Mutations in a minibinder against a STAS/SEC14 domain-containing protein

The target is a STAS/SEC14 domain-containing protein from Acetobacteraceae, possibly one domain of it.

Target sequence: MSLLLVSHDQDTPGAQLLEDAVWQLAESHLTLPGSLIVESAVSAHYLLEHLRGALRRAGREGTLLITPIASAEWAGLSAEAEAWIRSRIA

Starting binder sequence: SPPLTEAQAEERAELLVKIKTAVRPYLKEIVKRNGMSSGQEIALKLEFNKKLSPFLDKKMAAQ

Backbone model:
Amino acid sequence: MSLLLVSHDQDTPGAQLLEDAVWQLAESHLTLPGSLIVESAVSAHYLLEHLRGALRRAGREGTLLITPIASAEWAGLSAEAEAWIRSRIA
Amino acid sequence: SPPLTEAQAEERAELLVKIKTAVRPYLKEIVKRNGMSSGQEIALKLEFNKKLSPFLDKKMAAQ
């Protein structure tokens, strides 16, 4: 498993569609405004094509950027979101 | 369990998509029938993942 950061520019319905598509494929995820952190067994490329497909099937366009992450710093996360990240990031 | 190869990870993902696509209408019906909140729906989906992931990992490792 690895952590992948997904950045996007979708509105609320589009963000929900991406979250649903991530759920189909990922071990777990954390949803943030304009992004998701995804615990994934598949590559960033495979996840990108899956999400592009989900957007296209809904007649949507937009920006997607996916990058693996090994570390992160944060502020302003809920206790639950912080716990999720701490347990998964080295 | 040992790390999956790229091919195993993709096979696992294809199986996950098939299973979750088939299950999604039933999960939606459970949420609707029980009047579940967004938080309860998220918890249900996470519990489903917790049950499914180890099974798939064992299936991939046995190949």

All structures and binding effects here are model predictions, so experiments might show something different.

Binder E14, on the first helix, only grazes target Y46. Is E14Q a gain-of-affinity substitution? No, predicted affinity is about the same, and the starting design remains the baseline. The glutamine is just as peripheral, which probably explains why removing the charge matters little.

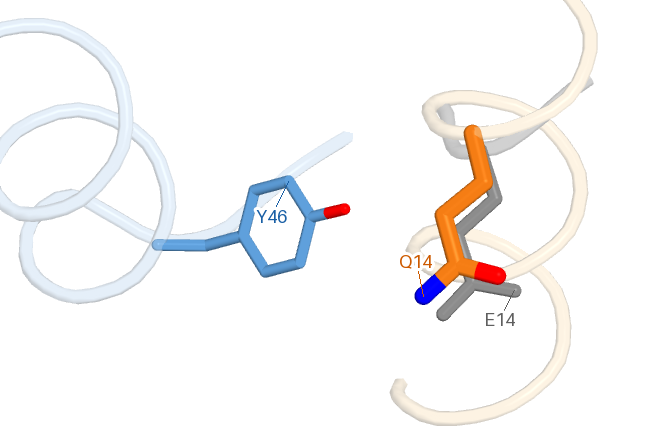
E14Q is shown with target Y46, with the old side chain in gray, the new one in orange and the target in blue. Here and below, any dashes link polar atoms that lie close in one sampled model; the discussion ignores those that don't recur across predictions.

Binder V17, also on the first helix, lightly brushes target Q24, L25 and H50. Is V17W harmful or helpful? Neither, the predictions suggest. The tryptophan rests against target Q24 and L25, and binder L46 reaches target H29, but binder A9 loses target V42 and binder A13 loses target Y46. The gains and losses may cancel.

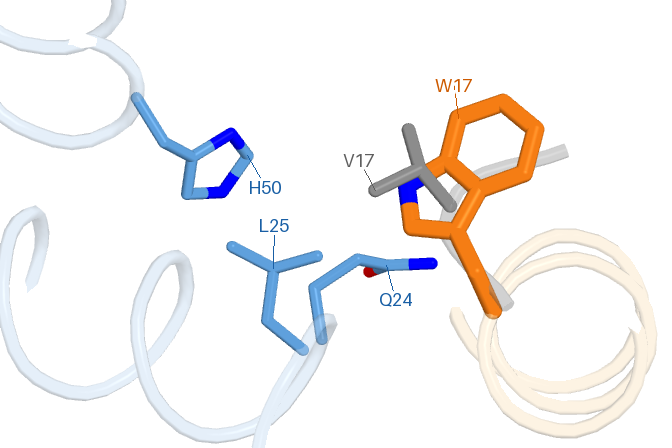
V17W is shown with target Q24, L25 and H50.

Farther along that helix, binder R24 makes only glancing contact with target D20 and Q24. Does R24Y hurt binding? No, modelled binding is essentially unchanged. The tyrosine hydrogen-bonds to target D20 and lies against it and W23, while binder A9 loses target V42. New contacts evidently do not guarantee a better candidate.

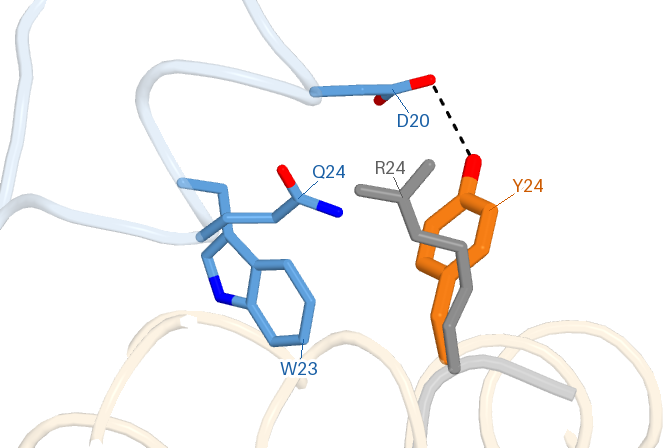
R24Y is shown with target D20, W23 and Q24.

On the second helix, binder N49 hydrogen-bonds to target W23 and the backbone of target E27. Does R24G+N49D, which also removes the loosely engaged arginine, leave affinity intact? Yes, predicted affinity holds about level, and the baseline stays. The aspartate keeps only the bond to target W23, a residue the glycine scarcely reaches. Both mutations could be neutral here, or they could offset each other.

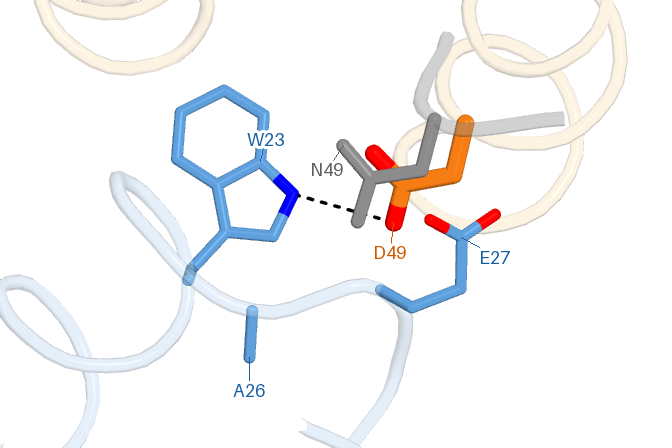
N49D is shown with target W23, A26 and E27.

Binder F48, on the second helix, leans on target W23, while binder E14 skims target Y46. What is E14K+F48H likely to do to binding? Likely nothing much, by the computed result. The lysine stays at the fringe of target Y46, and the histidine makes only faint contact with target W23. The phenylalanine's packing seems dispensable in this setting, though it is not tested alone.

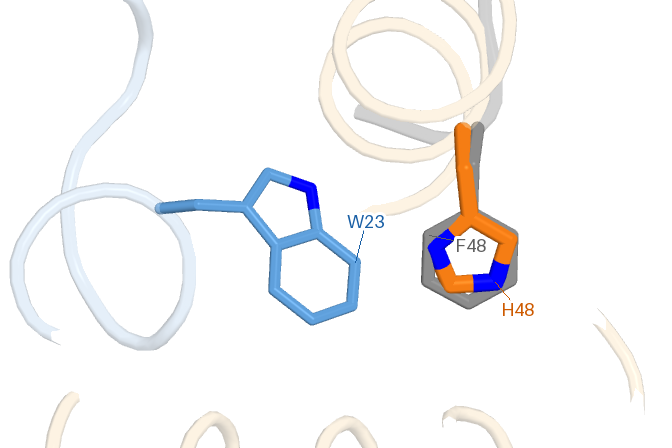
F48H is shown with target W23.

Binder A9, early in the first helix, sits against target loop residues A41 and V42, while binder I42, on the second helix, has no stable partner. Is A9I+I42F a gain-of-affinity pair? Yes, predicted affinity improves greatly, and this candidate becomes the baseline. Binder I9 rests on target V42, and binder F42 reaches H29 on a target strand. Larger hydrophobic side chains plausibly bury more surface, but the credit cannot be divided between them.

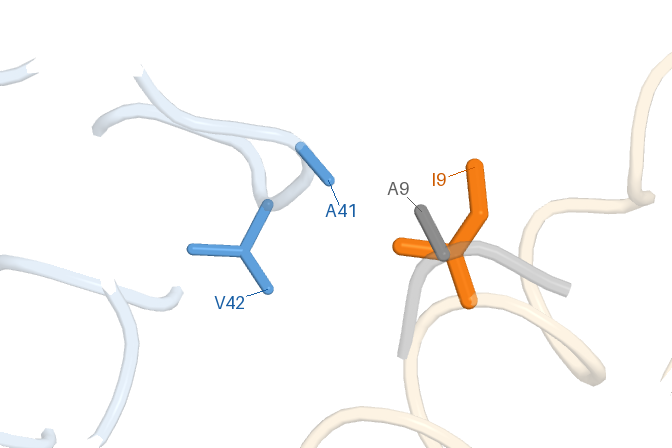
A9I is shown with target A41 and V42.

Binder R12, on the first helix, forms a salt bridge with E27 on a target strand. Is R12E harmful or helpful? Very harmful, the predictions suggest. The glutamate finds no lasting partner. Binder K20 also trades a backbone hydrogen bond at target A26 for one at Q24, and binder I9 picks up target A41. The likely cause of the drop is that an attractive charge pair gives way to two acids that repel.

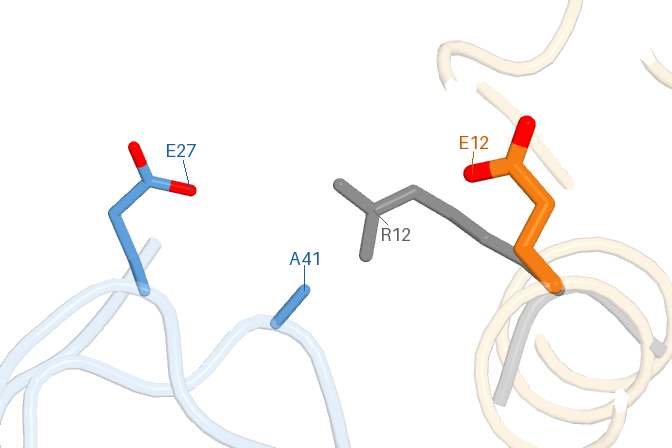
R12E is shown with target E27 and A41.

Binder I9 lies against V42 in the target loop. Does I9L hurt binding? No, computed binding is essentially unchanged, and the baseline keeps isoleucine. Leucine contacts target A41 instead, which suggests that this small hydrophobic patch accepts either branching pattern.

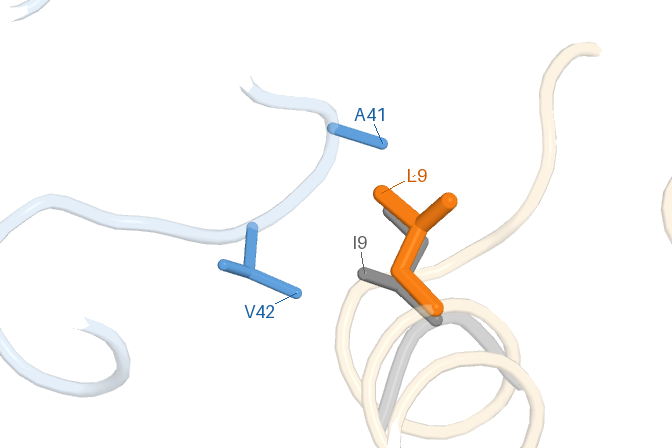
I9L is shown with target A41 and V42.

Binder L16, in the middle of the first helix, touches L25 on a target helix. Does L16M leave affinity where it is? No, predicted affinity actually increases by a large margin, and the mutation joins the baseline. Methionine contacts both Q24 and L25 of the target. Its unbranched, flexible side chain probably follows this surface more closely than leucine can.

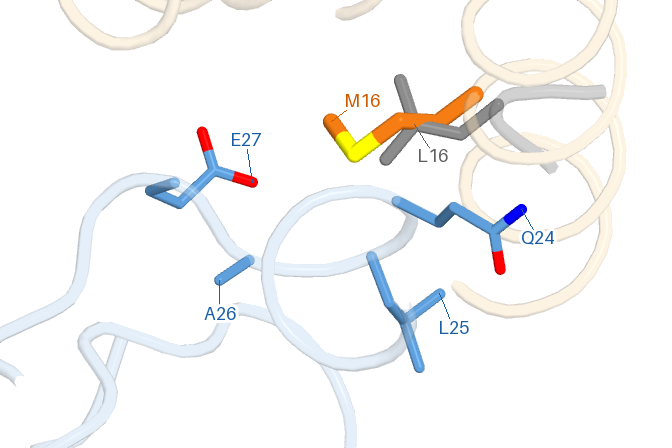
L16M is shown with target Q24, L25, A26 and E27.

With binder M16 now lying across target Q24 and L25, what is M16Y likely to do to binding? Likely diminish it sharply, according to the prediction, so methionine stays. The tyrosine contacts target E27 instead, and binder F48 loses target W23. A rigid ring may be too bulky for the methionine's place, disturbing the fit of the second helix as well.

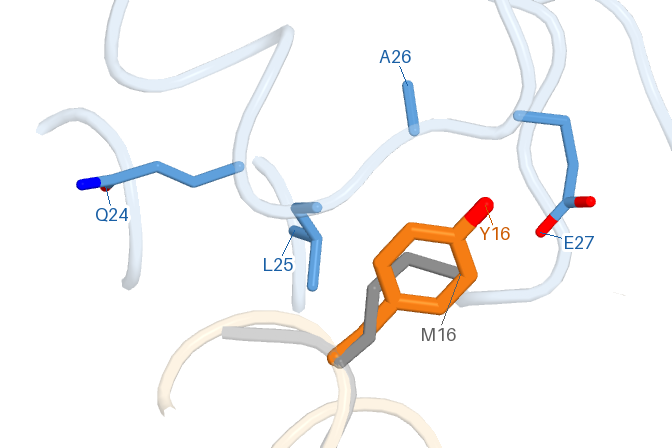
M16Y is shown with target Q24, L25, A26 and E27.

Binder N49 still hydrogen-bonds to target W23 and the backbone of target E27. Is N49D alone a gain-of-affinity substitution? Yes, modelled affinity improves, and the mutation is carried forward. The aspartate keeps the bond to target W23 and now packs against E27. Binder M16, R24 and F42 gain contacts with target A26, W23 and L30, respectively, while binder V17 loses target H50.

The benefit may come from this wider settling of the interface. The same mutation brings no predicted gain in the earlier R24G+N49D candidate, so its value appears to depend on the residues around it.

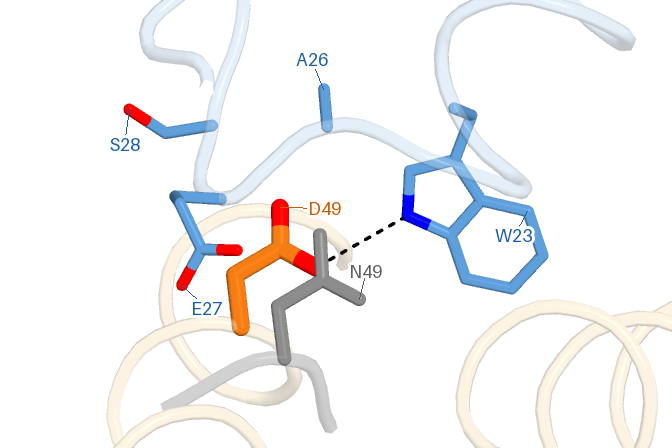
N49D is shown with target W23, A26, E27 and S28.

Binder V17 rests on target Q24. One turn along, binder K20 lies against target W23 and Q24 and hydrogen-bonds to the backbone of target W23 and A26. Is V17S+K20R harmful or helpful? Harmful, apparently, with a large predicted loss.

The serine's backbone bonds to that of target Q24, the arginine keeps the lysine's contacts and adds a bond to the backbone of target E27, and binder I9 gains target A41. However, binder A13 loses target Y46, binder M16 loses target Q24, and binder R24 loses a salt bridge to target D20. The added hydrogen bonds may not repay those losses, and either mutation could be responsible.

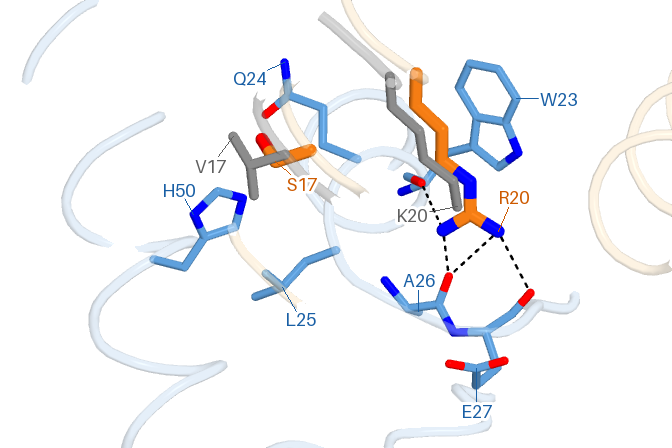
V17S+K20R is shown with target W23, Q24, L25, A26, E27 and H50.

Binder E10, on the first helix, lies against target Y46, while binder K20 holds the target backbone at W23 and A26. Does E10K+K20L hurt binding? Yes, it hurts predicted binding badly. No reliable bound arrangement emerges, so new contacts cannot be described. Leucine's side chain cannot donate hydrogen bonds to backbone carbonyls as lysine's does, which is a plausible cause, although the charge reversal at binder position 10 may contribute.

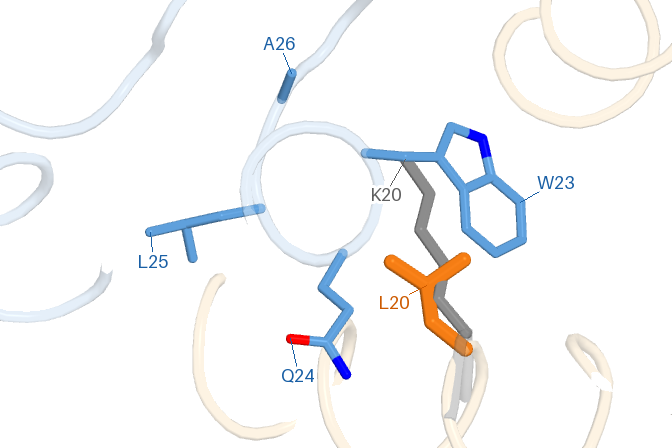
K20L is laid onto the baseline's pose and shown with target W23, Q24, L25 and A26.

Binder T21, on the first helix, hydrogen-bonds to target Q24. Does T21S leave affinity intact? Yes, affinity is expected to stay about the same, and the baseline keeps threonine. Serine makes the same bond, though binder M16 loses target A26. Threonine's extra methyl group seems to add little.

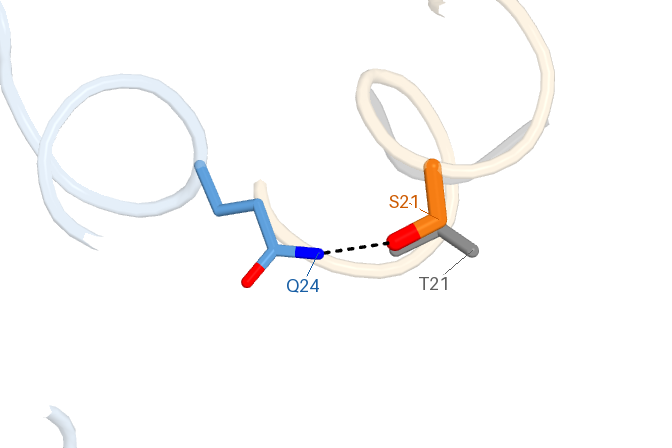
T21S is shown with target Q24.

Binder E10 contacts target Y46, and binder R24 now rests against target D20 and W23, forming a salt bridge with the former. What is E10I+R24G likely to do to binding? Likely enhance it, by the computed result, and both mutations enter the baseline.

The isoleucine sits against target Y46, and the glycine hardly reaches target W23. Binder K28 takes over the salt bridge to target D20, and binder V17 regains target H50. A nonpolar side chain may suit the tyrosine ring better than glutamate, while the replacement bridge may cover for the arginine. Neither mutation is tested alone.

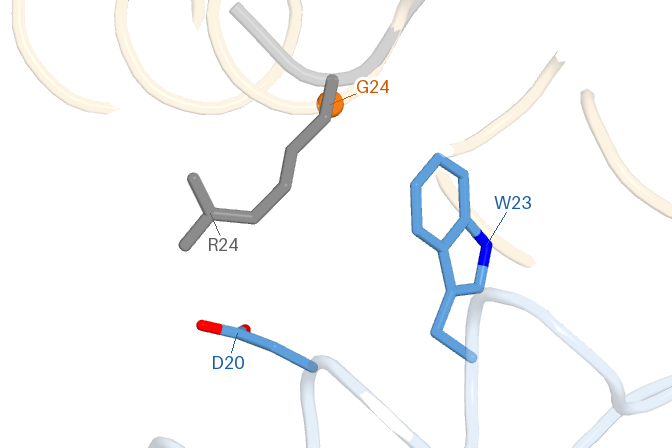
R24G is shown with target D20 and W23.

Binder T21 retains its hydrogen bond to target Q24 in this baseline. Is T21Q a gain-of-affinity substitution? No, predicted affinity is roughly unchanged, and threonine stays. Glutamine loses the bond and merely brushes target Q24, which suggests that the bond contributes little.

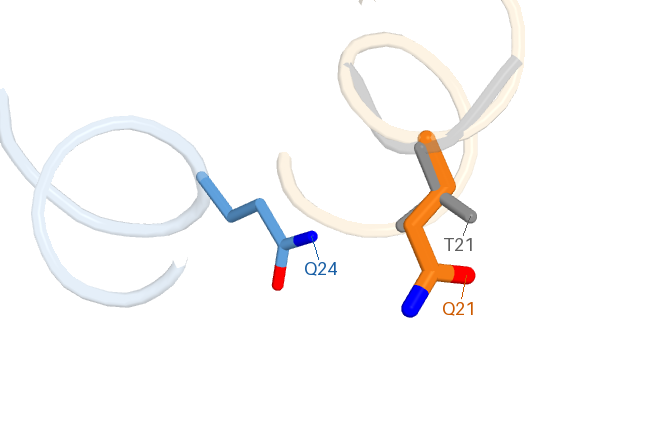
T21Q is shown with target Q24.

Binder K20 still bonds to the target backbone at W23 and A26, and binder F42 now nestles against target L30, E80 and W84. Is K20H+F42Y harmful or helpful? Strongly harmful, the predictions suggest.

The histidine stays against target W23 and Q24 and bonds to the backbone of both, but no longer to A26. The tyrosine shifts to target H29, touching it and bonding to its backbone. Binder M16, L46 and F48 lose target Q24, W84 and W23, respectively, while binder I9 gains target A41. Histidine's shorter reach, tyrosine's added hydroxyl, or both may pull the helices out of their close fit.

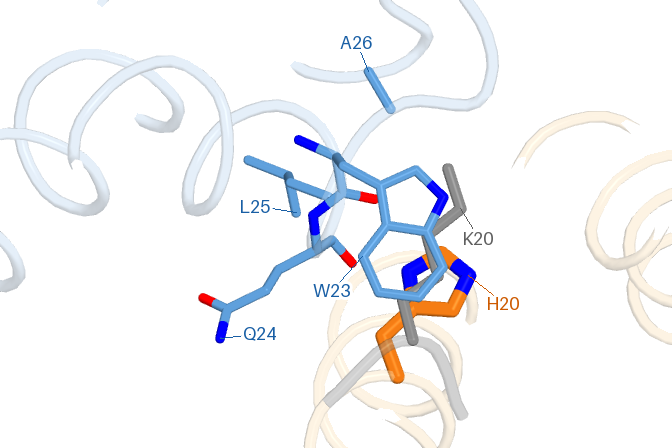
K20H is shown with target W23, Q24, L25 and A26.

The best candidate overall carries A9I+E10I+L16M+R24G+I42F+N49D. It is predicted to bind far better than the starting design, and its interface is modelled with confidence.

Final binder sequence: SPPLTEAQIIERAELMVKIKTAVGPYLKEIVKRNGMSSGQEFALKLEFDKKLSPFLDKKMAAQ

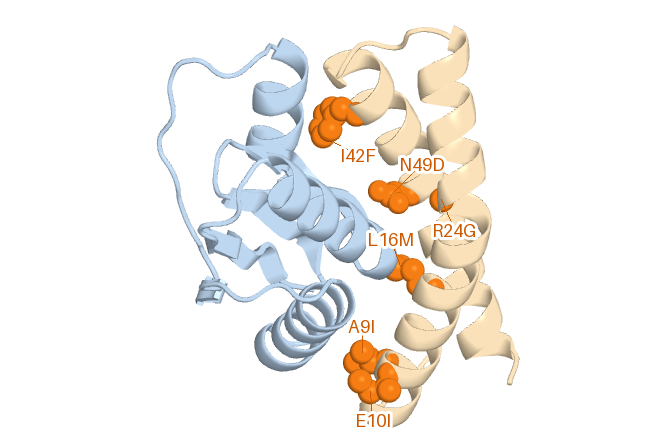
The whole final complex is shown with the target in pale blue, the binder in pale orange and the side chains that differ from the start as orange spheres.

What does this target want from a binder? The predictions favor two helices gathered around the target stretch from W23 to E27. On the binder's first helix, they favor a positive R12 opposite target E27 and a flexible M16 across target Q24, L25 and A26, both supported by single mutations. They also appear to favor binder K20 bonding to the target backbone, although each replacement of it comes with a second mutation. On the second helix, they favor binder D49 bonding to target W23, at least once binder I9, M16 and F42 are present.

Around that center, the predictions favor hydrophobic side chains: isoleucine or leucine at binder position 9 by the target loop, isoleucine at 10 against target Y46, and phenylalanine at 42 against target L30 and W84. Those gains all come from paired mutations. Binder positions 14, 21 and 24 tolerate the alternatives tried.

The predictions disfavor an acid at binder position 12, a bulky tyrosine at 16, and every pair that replaces binder K20. Candidates that add hydrogen bonds while giving up packing across the interface also fare poorly in these predictions.